The starting design is a 76-residue minibinder modelled against a nucleoside deaminase from Microbacterium sp. It lays its first strand alongside a strand of the target and rests its first helix on the neighbouring surface. Every structure and every effect on binding described here is a computed prediction, not a measurement.

Target: MLRVAKDEALAGLAEGGIPIGAALFDSAGRLLGSGHNRRVQDDDAAMHAETAAFHAAGRQRSYRDTTMVTTLSPCWYCSGLVRQFGIGRVIVGDDVSFLGGQDWLAENGVEVIVVNDPELISLMGAFIRDDPTLWNEDIGEG

Starting binder: SNYDREILYTASLLIRLAYGERLSEAELEALRAFARAHPETPLKVLPRLGRLPYVTATLWLNERGEAVWRARREEQ

Here is the predicted structure of the unmutated complex.
């Protein structure tokens, strides 16, 4: 789970993009879809990692018992996506570099597990230091 | 992977602690084993809300190399 999201983040970085990855899994632990932030690669500000993973998973009859794994705490609208479709669990790789809507998710019936992986924190921290303008643009502070 | 299984199992134990359950010695040793195996990876759980403020629970390795856990009350 977290390995798939980490590999997506690294792929995004290698492409010159923002190193945030995500993946959606079913209740049996089967991968439904994965993706990474596409702001730079596709000139698409709305395609965050979670959005990309959700899109790649395709149309599902229900998301109730799925797990969204993401390398960084989900932003406000990605948290809204999780809640809108009833994704039951979120695994967060880094809530140090950015803290989004995970508390709101937990307050509203989503199980949240935070694994503050030092590689993910270091990766995101280095990116924010090296390109604060791009980061600020992606969180609406540019 | 083995890391994913470790995370999910350890998180399940930490959630039970957050709700006030007593864990067996084997279960407590599993918490310690995770913290020792992943000394730079704190694990936090945000248990689902009920009628009262809920605790978050965190597992980490302290400066003395001891596994510690703490629940924080989210009362308003």
């Amino acid at each position: 789970m977290l390995r798939v999201a980490k590999d997506e983040a690294l792929a995004g970085l290698a492409e010159g993009g923002i190193p945030i990855g995500a993946a959606l899994f079913d209740s049996a632990g089967r991968l439904l879809g994965s993706g990474h932030n596409r702001r730079v690669q596709d000139d698409d500000a709305a395609m965050h990692a979670e959005t990309a993973a959700f899109h790649a998973a395709g149309r599902q009859r229900s998301y109730r018992d799925t797990t969204m794994v993401t390398t960084l705490s989900p932003c406000w609208y990605c948290s809204g996506l999780v809640r809108q479709f009833g994704i039951g669990r979120v695994i967060v790789g880094d809530d140090v570099s950015f803290l989004g809507g995970q508390d709101w998710l937990a307050e509203n019936g989503v199980e949240v597990i935070v694994v503050n992986d030092p590689e993910l924190i270091s990766l995101m921290g280095a990116f924010i230091r090296d390109d604060p303008t791009l980061w600020n643009e992606d969180i609406g502070e540019g | 992977s083995n890391y994913d299984r470790e995370i999910l199992y350890t998180a399940s134990l930490l959630i039970r602690l957050a709700y006030g359950e007593r864990l067996s010695e084997a279960e407590l040793e599993a918490l310690r084993a995770f913290a020792r195996a992943h000394p730079e990876t704190p694990l936090k759980v945000l248990p689902r809300l009920g009628r009262l403020p809920y605790v978050t629970a965190t597992l980490w390795l302290n400066e003395r190399g001891e596994a510690v856990w703490r629940a924080r009350r989210e009362e308003q």

The binder's Lys44 and Leu46 make backbone hydrogen bonds with the target's Val114 and Val112, and loops at either end of this strand add contacts. From the helix, binder residues Asp4, Ile7, Leu8, Ala11 and Ile15 meet target residues Met1, Val115, Arg89, Ile113 and Glu111, respectively. Each variant is made from, and compared with, the best design so far, called the incumbent.

We begin with L8H, which replaces a helix leucine that packs against the target's Arg89. Predicted binding is greatly reduced. The model cannot place this variant with confidence, so its contacts are unknown. Leucine can lie against the hydrocarbon stretch of an arginine, and a rigid, polar ring may do so less well.

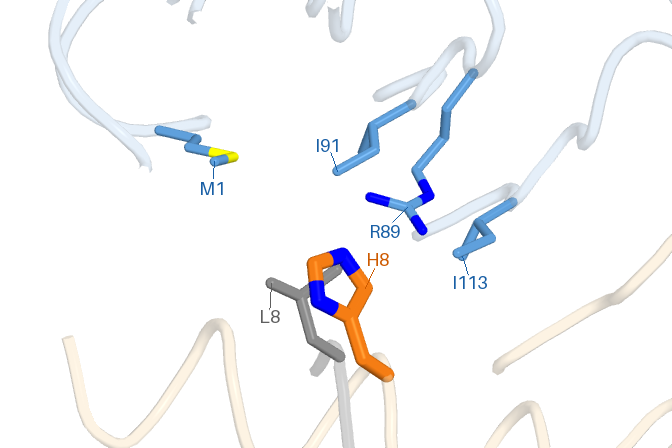
L8H near the target's Met1, Arg89, Ile91 and Ile113, with the old side chain gray, the new one orange and target residues blue. Each close-up shows one of several predicted models, with close polar atoms joined by dashes; the text counts only contacts that most of the models share.

L49V shortens the loop residue that rests on the target's Glu107. Per the model, recognition of the target probably stays about the same, and the incumbent is kept. Valine makes no consistent contact, which suggests that the leucine's packing contributes little.

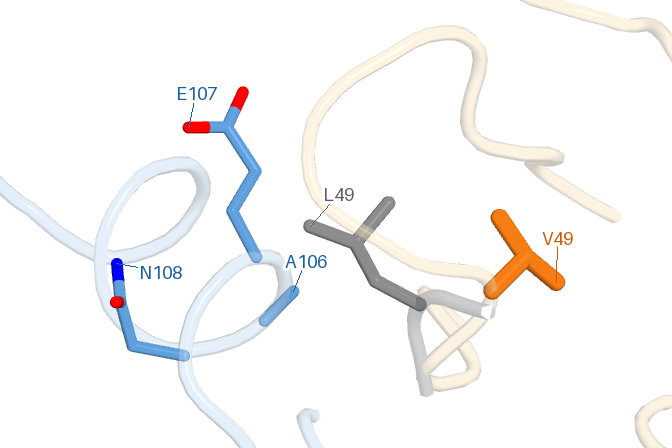
L49V beside the target's Ala106, Glu107 and Asn108.

The next variant combines L8Q and L49F, changing the leucines that touch the target's Arg89 and Glu107. The modelled complex suggests looser binding than the incumbent's. No reliable pose emerges, and this variant alone cannot tell us whether the polar glutamine or the bulky phenylalanine is responsible.

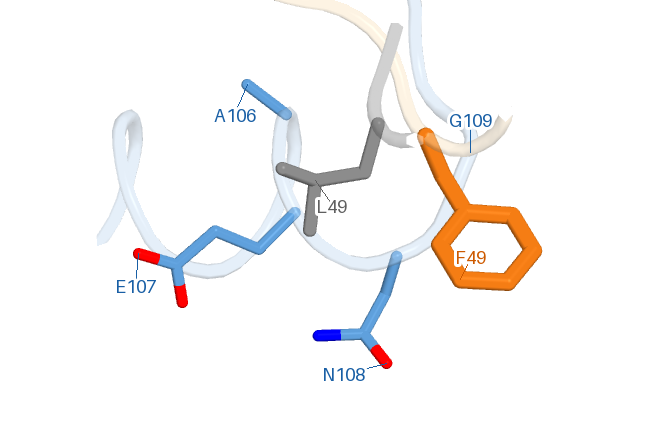
L49F beside target residues Ala106 to Gly109.

Lys44, on the binder's strand, forms a salt bridge with the target's Asp95 and packs on Val114, besides bonding to its backbone. With K44Q, the binder's predicted hold on the target loosens. The pose is uncertain, but a neutral amide cannot make a salt bridge, and that is a plausible cause.

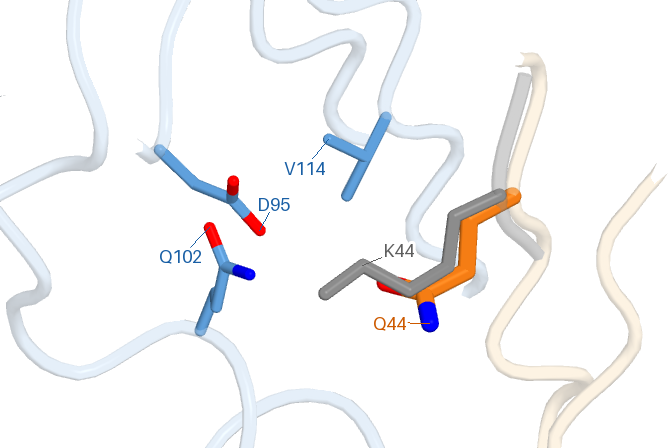
K44Q with the target's Asp95, Gln102 and Val114.

K44R and L46K together change that lysine and the strand leucine that packs on the target's Asp103, Ala106 and Val112. The binder is now expected to bind less readily, and it has no dependable pose. Arginine keeps the positive charge but changes its shape, while Lys46 brings charge to a partly nonpolar patch. Either could be the trouble.

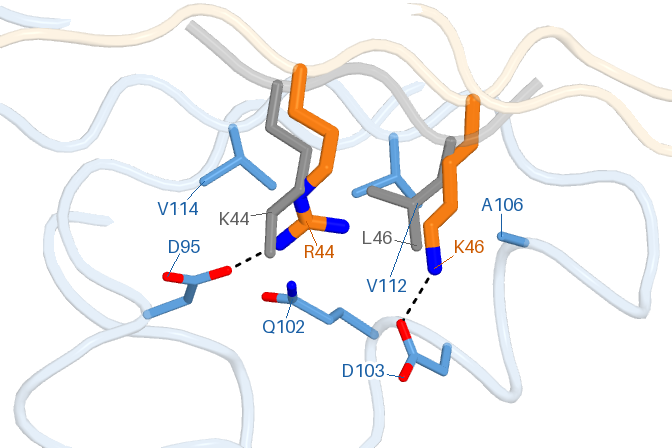
K44R and L46K among the target's Asp95, Asp103, Ala106, Val112 and Val114.

K44L puts a hydrocarbon side chain in place of the lysine that reaches the target's Asp95 and Val114. Predicted binding falls sharply, and the placement becomes unreliable. Leucine could in principle still pack on a valine, so this result, like that of K44Q, points to the charge as important.

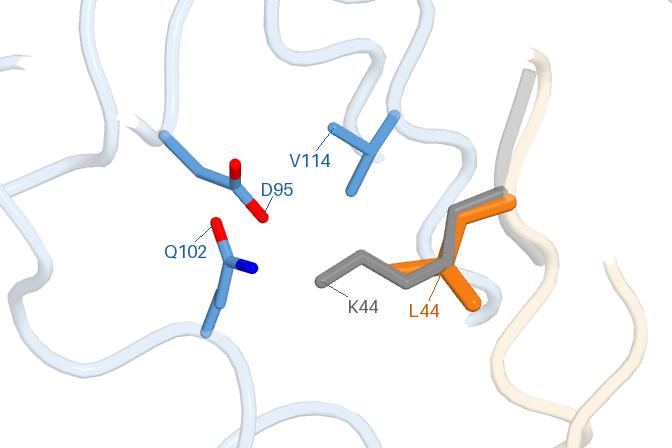
K44L with the target's Asp95, Gln102 and Val114.

On the helix, Asp4 packs on the target's Met1 and hydrogen bonds to the backbone of Met1 and Leu2. Per the model, D4E probably impairs recognition severely. There is no trustworthy pose to inspect. Since the charge is unchanged, the likely issue is reach: one extra methylene may carry the carboxylate past its backbone partners.

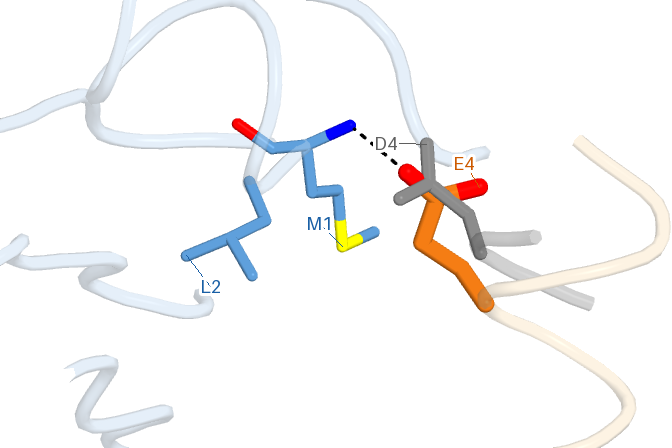
D4E beside the target's Met1 and Leu2.

A11E replaces the small helix residue that sits against the target's Ile113. The modelled complex suggests much looser binding, with no settled position for the binder. Glutamate would probably crowd this close contact and bury a charge against a nonpolar side chain.

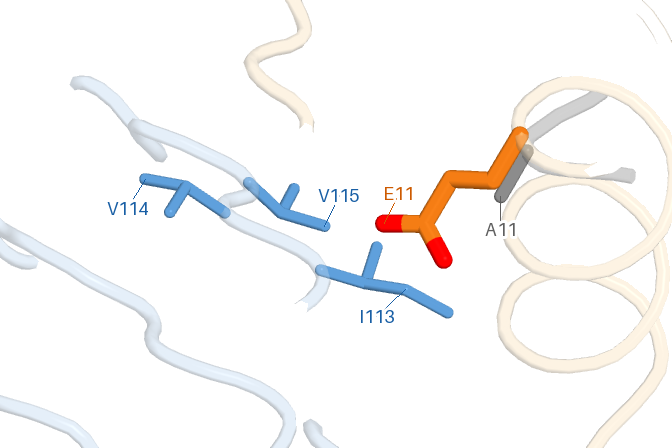
A11E, with the variant laid onto the earlier design's pose, near the target's Ile113, Val114 and Val115.

L49F now appears alone, enlarging the residue that rests on the target's Glu107. The predicted hold is essentially unchanged, so the incumbent stays. The ring only grazes Glu107, as befits a tolerant position at the rim. By inference, L8Q was the main cause of the loss when the two were combined.

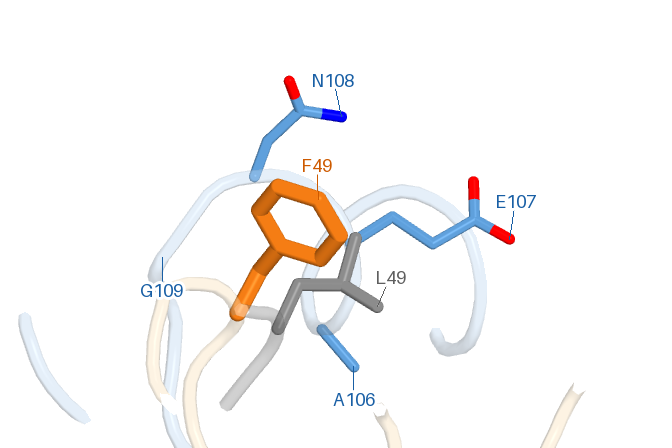
L49F near the target's Ala106, Glu107, Asn108 and Gly109.

L46G removes the side chain lying on the target's Asp103, Ala106 and Val112, while V68E changes a valine in the binder's third strand that has no regular target contact. This variant is expected to bind far less readily, and its pose is unresolved. Lost packing could explain this, but so could a disturbance of the binder's own fold by Glu68.

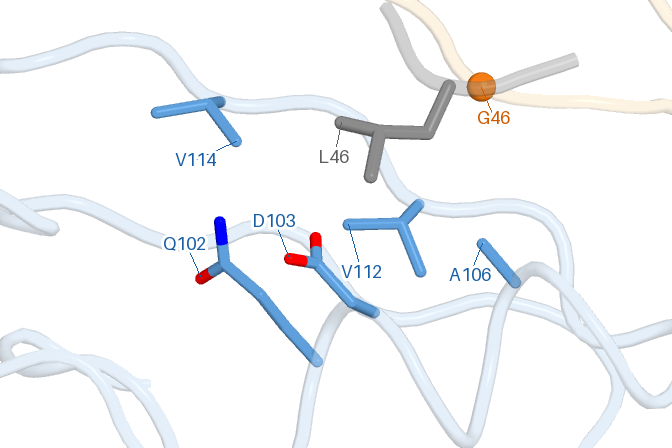
L46G facing the target's Gln102, Asp103, Ala106, Val112 and Val114.

E40N and L49A alter the loops flanking the binder's first strand, where Glu40 touches the target's Pro118 and Leu49 touches Glu107. Predicted binding improves, and this variant becomes the incumbent. Asn40 still packs on Pro118, and Ala49 just brushes Ala106. These contacts do not explain the gain. Removing a negative charge near an acidic stretch of the target might help, but neither mutation can be credited separately.

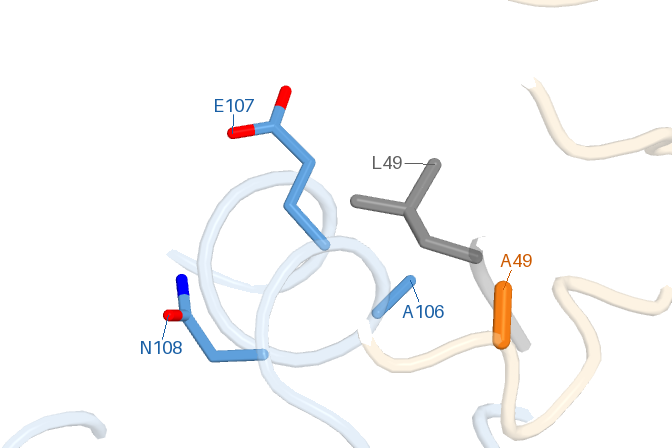
L49A beside the target's Ala106, Glu107 and Asn108.

L46G is next made by itself in the new incumbent, at the leucine that packs and pairs with the target's Val112. Per the model, recognition is probably badly impaired, and the binder cannot be placed reliably. The glycine is therefore enough for a large loss without V68E. It offers no side chain for packing, and its flexibility likely destabilizes the strand.

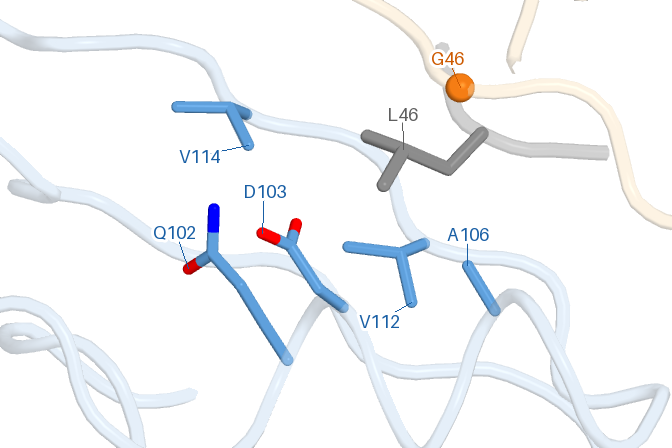
L46G with the target's Asp103, Ala106, Val112 and Val114.

Pro42, just before the binder's strand, makes a backbone hydrogen bond with the target's Asn116. The modelled complex suggests that P42V tightens binding, and the mutation is carried forward. Val42 bonds to the backbone of both Val115 and Asn116, and the binder's Tyr3 gains a hydrogen bond to the target's Asp117. Unlike proline, valine has a backbone NH to donate and favors extended conformations, so it plausibly lengthens the strand pairing.

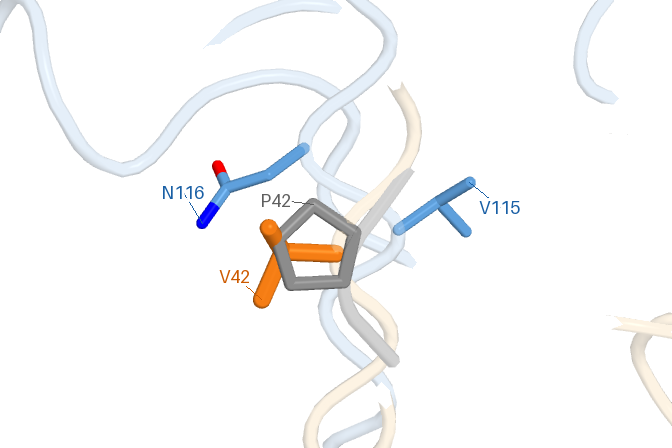
P42V alongside the target's Val115 and Asn116.

L8H returns in this background, where Leu8 packs on the target's Met1. The predicted hold loosens greatly. This time contacts can be read, and the histidine packs on Arg89 instead. Contact alone is evidently not enough: taken with the earlier histidine and glutamine variants, this suggests that the position prefers a nonpolar side chain.

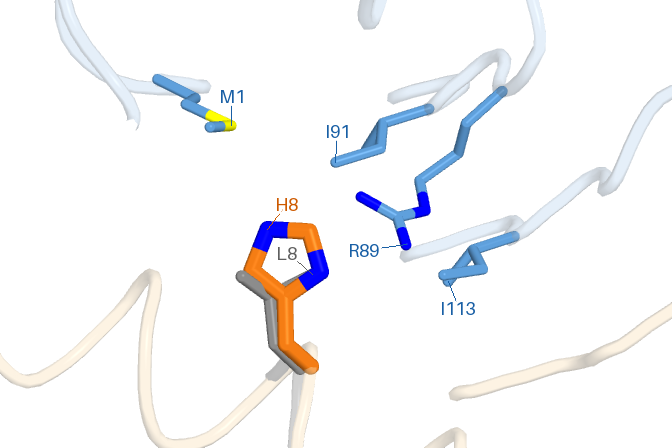
L8H among the target's Met1, Arg89, Ile91 and Ile113.

P47T changes a proline at the end of the binder's strand that makes only glancing contact with the target's Ala106. The binder is now expected to bind more readily, and this variant becomes the incumbent. Thr47 lightly touches Ala106, Gly109, Val110 and Glu111, while the binder's Arg48 gains a backbone hydrogen bond with Ala106 and packs on Glu107. In exchange, Leu46 leaves Asp103 and Ala106, and the bond from Tyr3 to Asp117 disappears. Removing the proline ring may let the following loop settle better against the target.

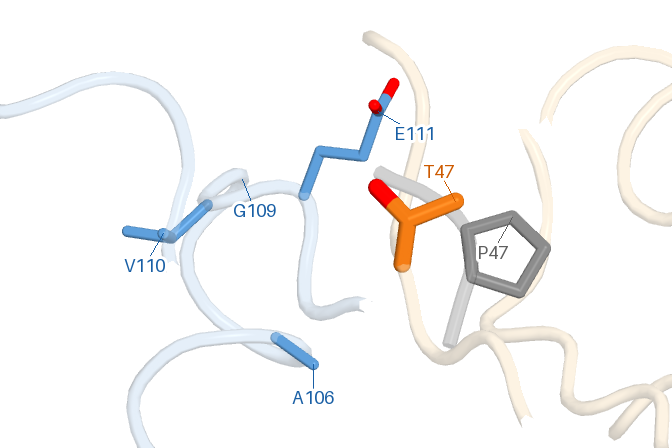
P47T near the target's Ala106, Gly109, Val110 and Glu111.

Y3V and K44D change a helix tyrosine that skims the target's Val115 and Asp117, and the lysine paired with Asp95. Predicted binding is greatly reduced. Val3 makes no lasting contact. Asp44 keeps the backbone bond and packing with Val114 but puts its negative charge close to Asp95. The binder's Ile15 and Leu43 also lose their packing on Glu111 and Val115. Repulsion fits the other results at position 44, although a contribution from Y3V cannot be excluded.

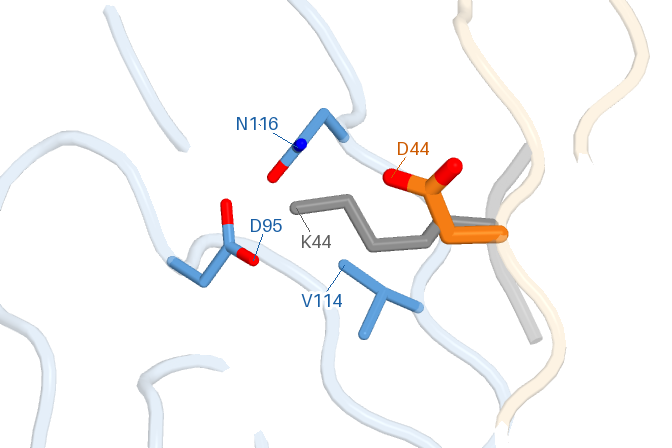
K44D with the target's Asp95, Val114 and Asn116.

The best design overall carries E40N, P42V, P47T and L49A. It is predicted to bind far better than the start, and its interface is modelled with confidence.

Final binder: SNYDREILYTASLLIRLAYGERLSEAELEALRAFARAHPNTVLKVLTRAGRLPYVTATLWLNERGEAVWRARREEQ

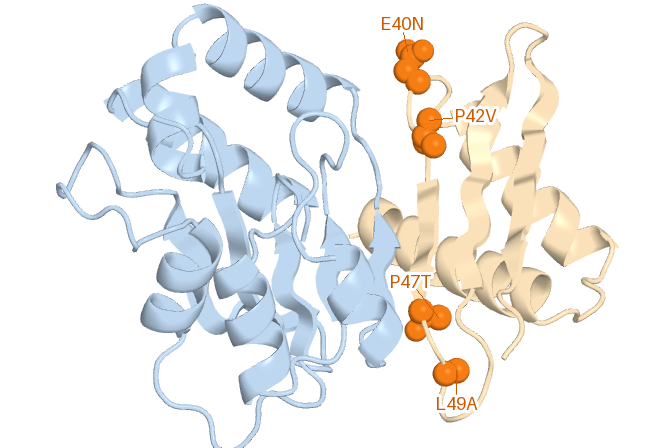
The whole final complex, with the target pale blue, the binder pale orange and side chains that differ from the start as orange spheres.

For this target, the predictions favor a binder strand paired with the backbone at Val112 and Val114. Binder position 44 is best served by lysine, facing the target's Asp95, and position 46 by a hydrophobic side chain such as leucine, covering Val112. Leu43 and Val45 add packing on the target's Val115 and Ile113. At binder positions 42 and 47, valine and threonine do better than proline. Position 49 accepts varied nonpolar side chains, and alanine there is favored together with Asn40.

On the binder's helix, the predictions favor a short aspartate at 4 for the backbone of the target's Met1, leucine at 8 against Met1 and Arg89, and a small nonpolar residue at 11 against Ile113. They argue against lengthening Asp4, putting polar residues at 8, placing a bulky charge at 11, giving up the positive charge at 44, or leaving position 46 without a side chain.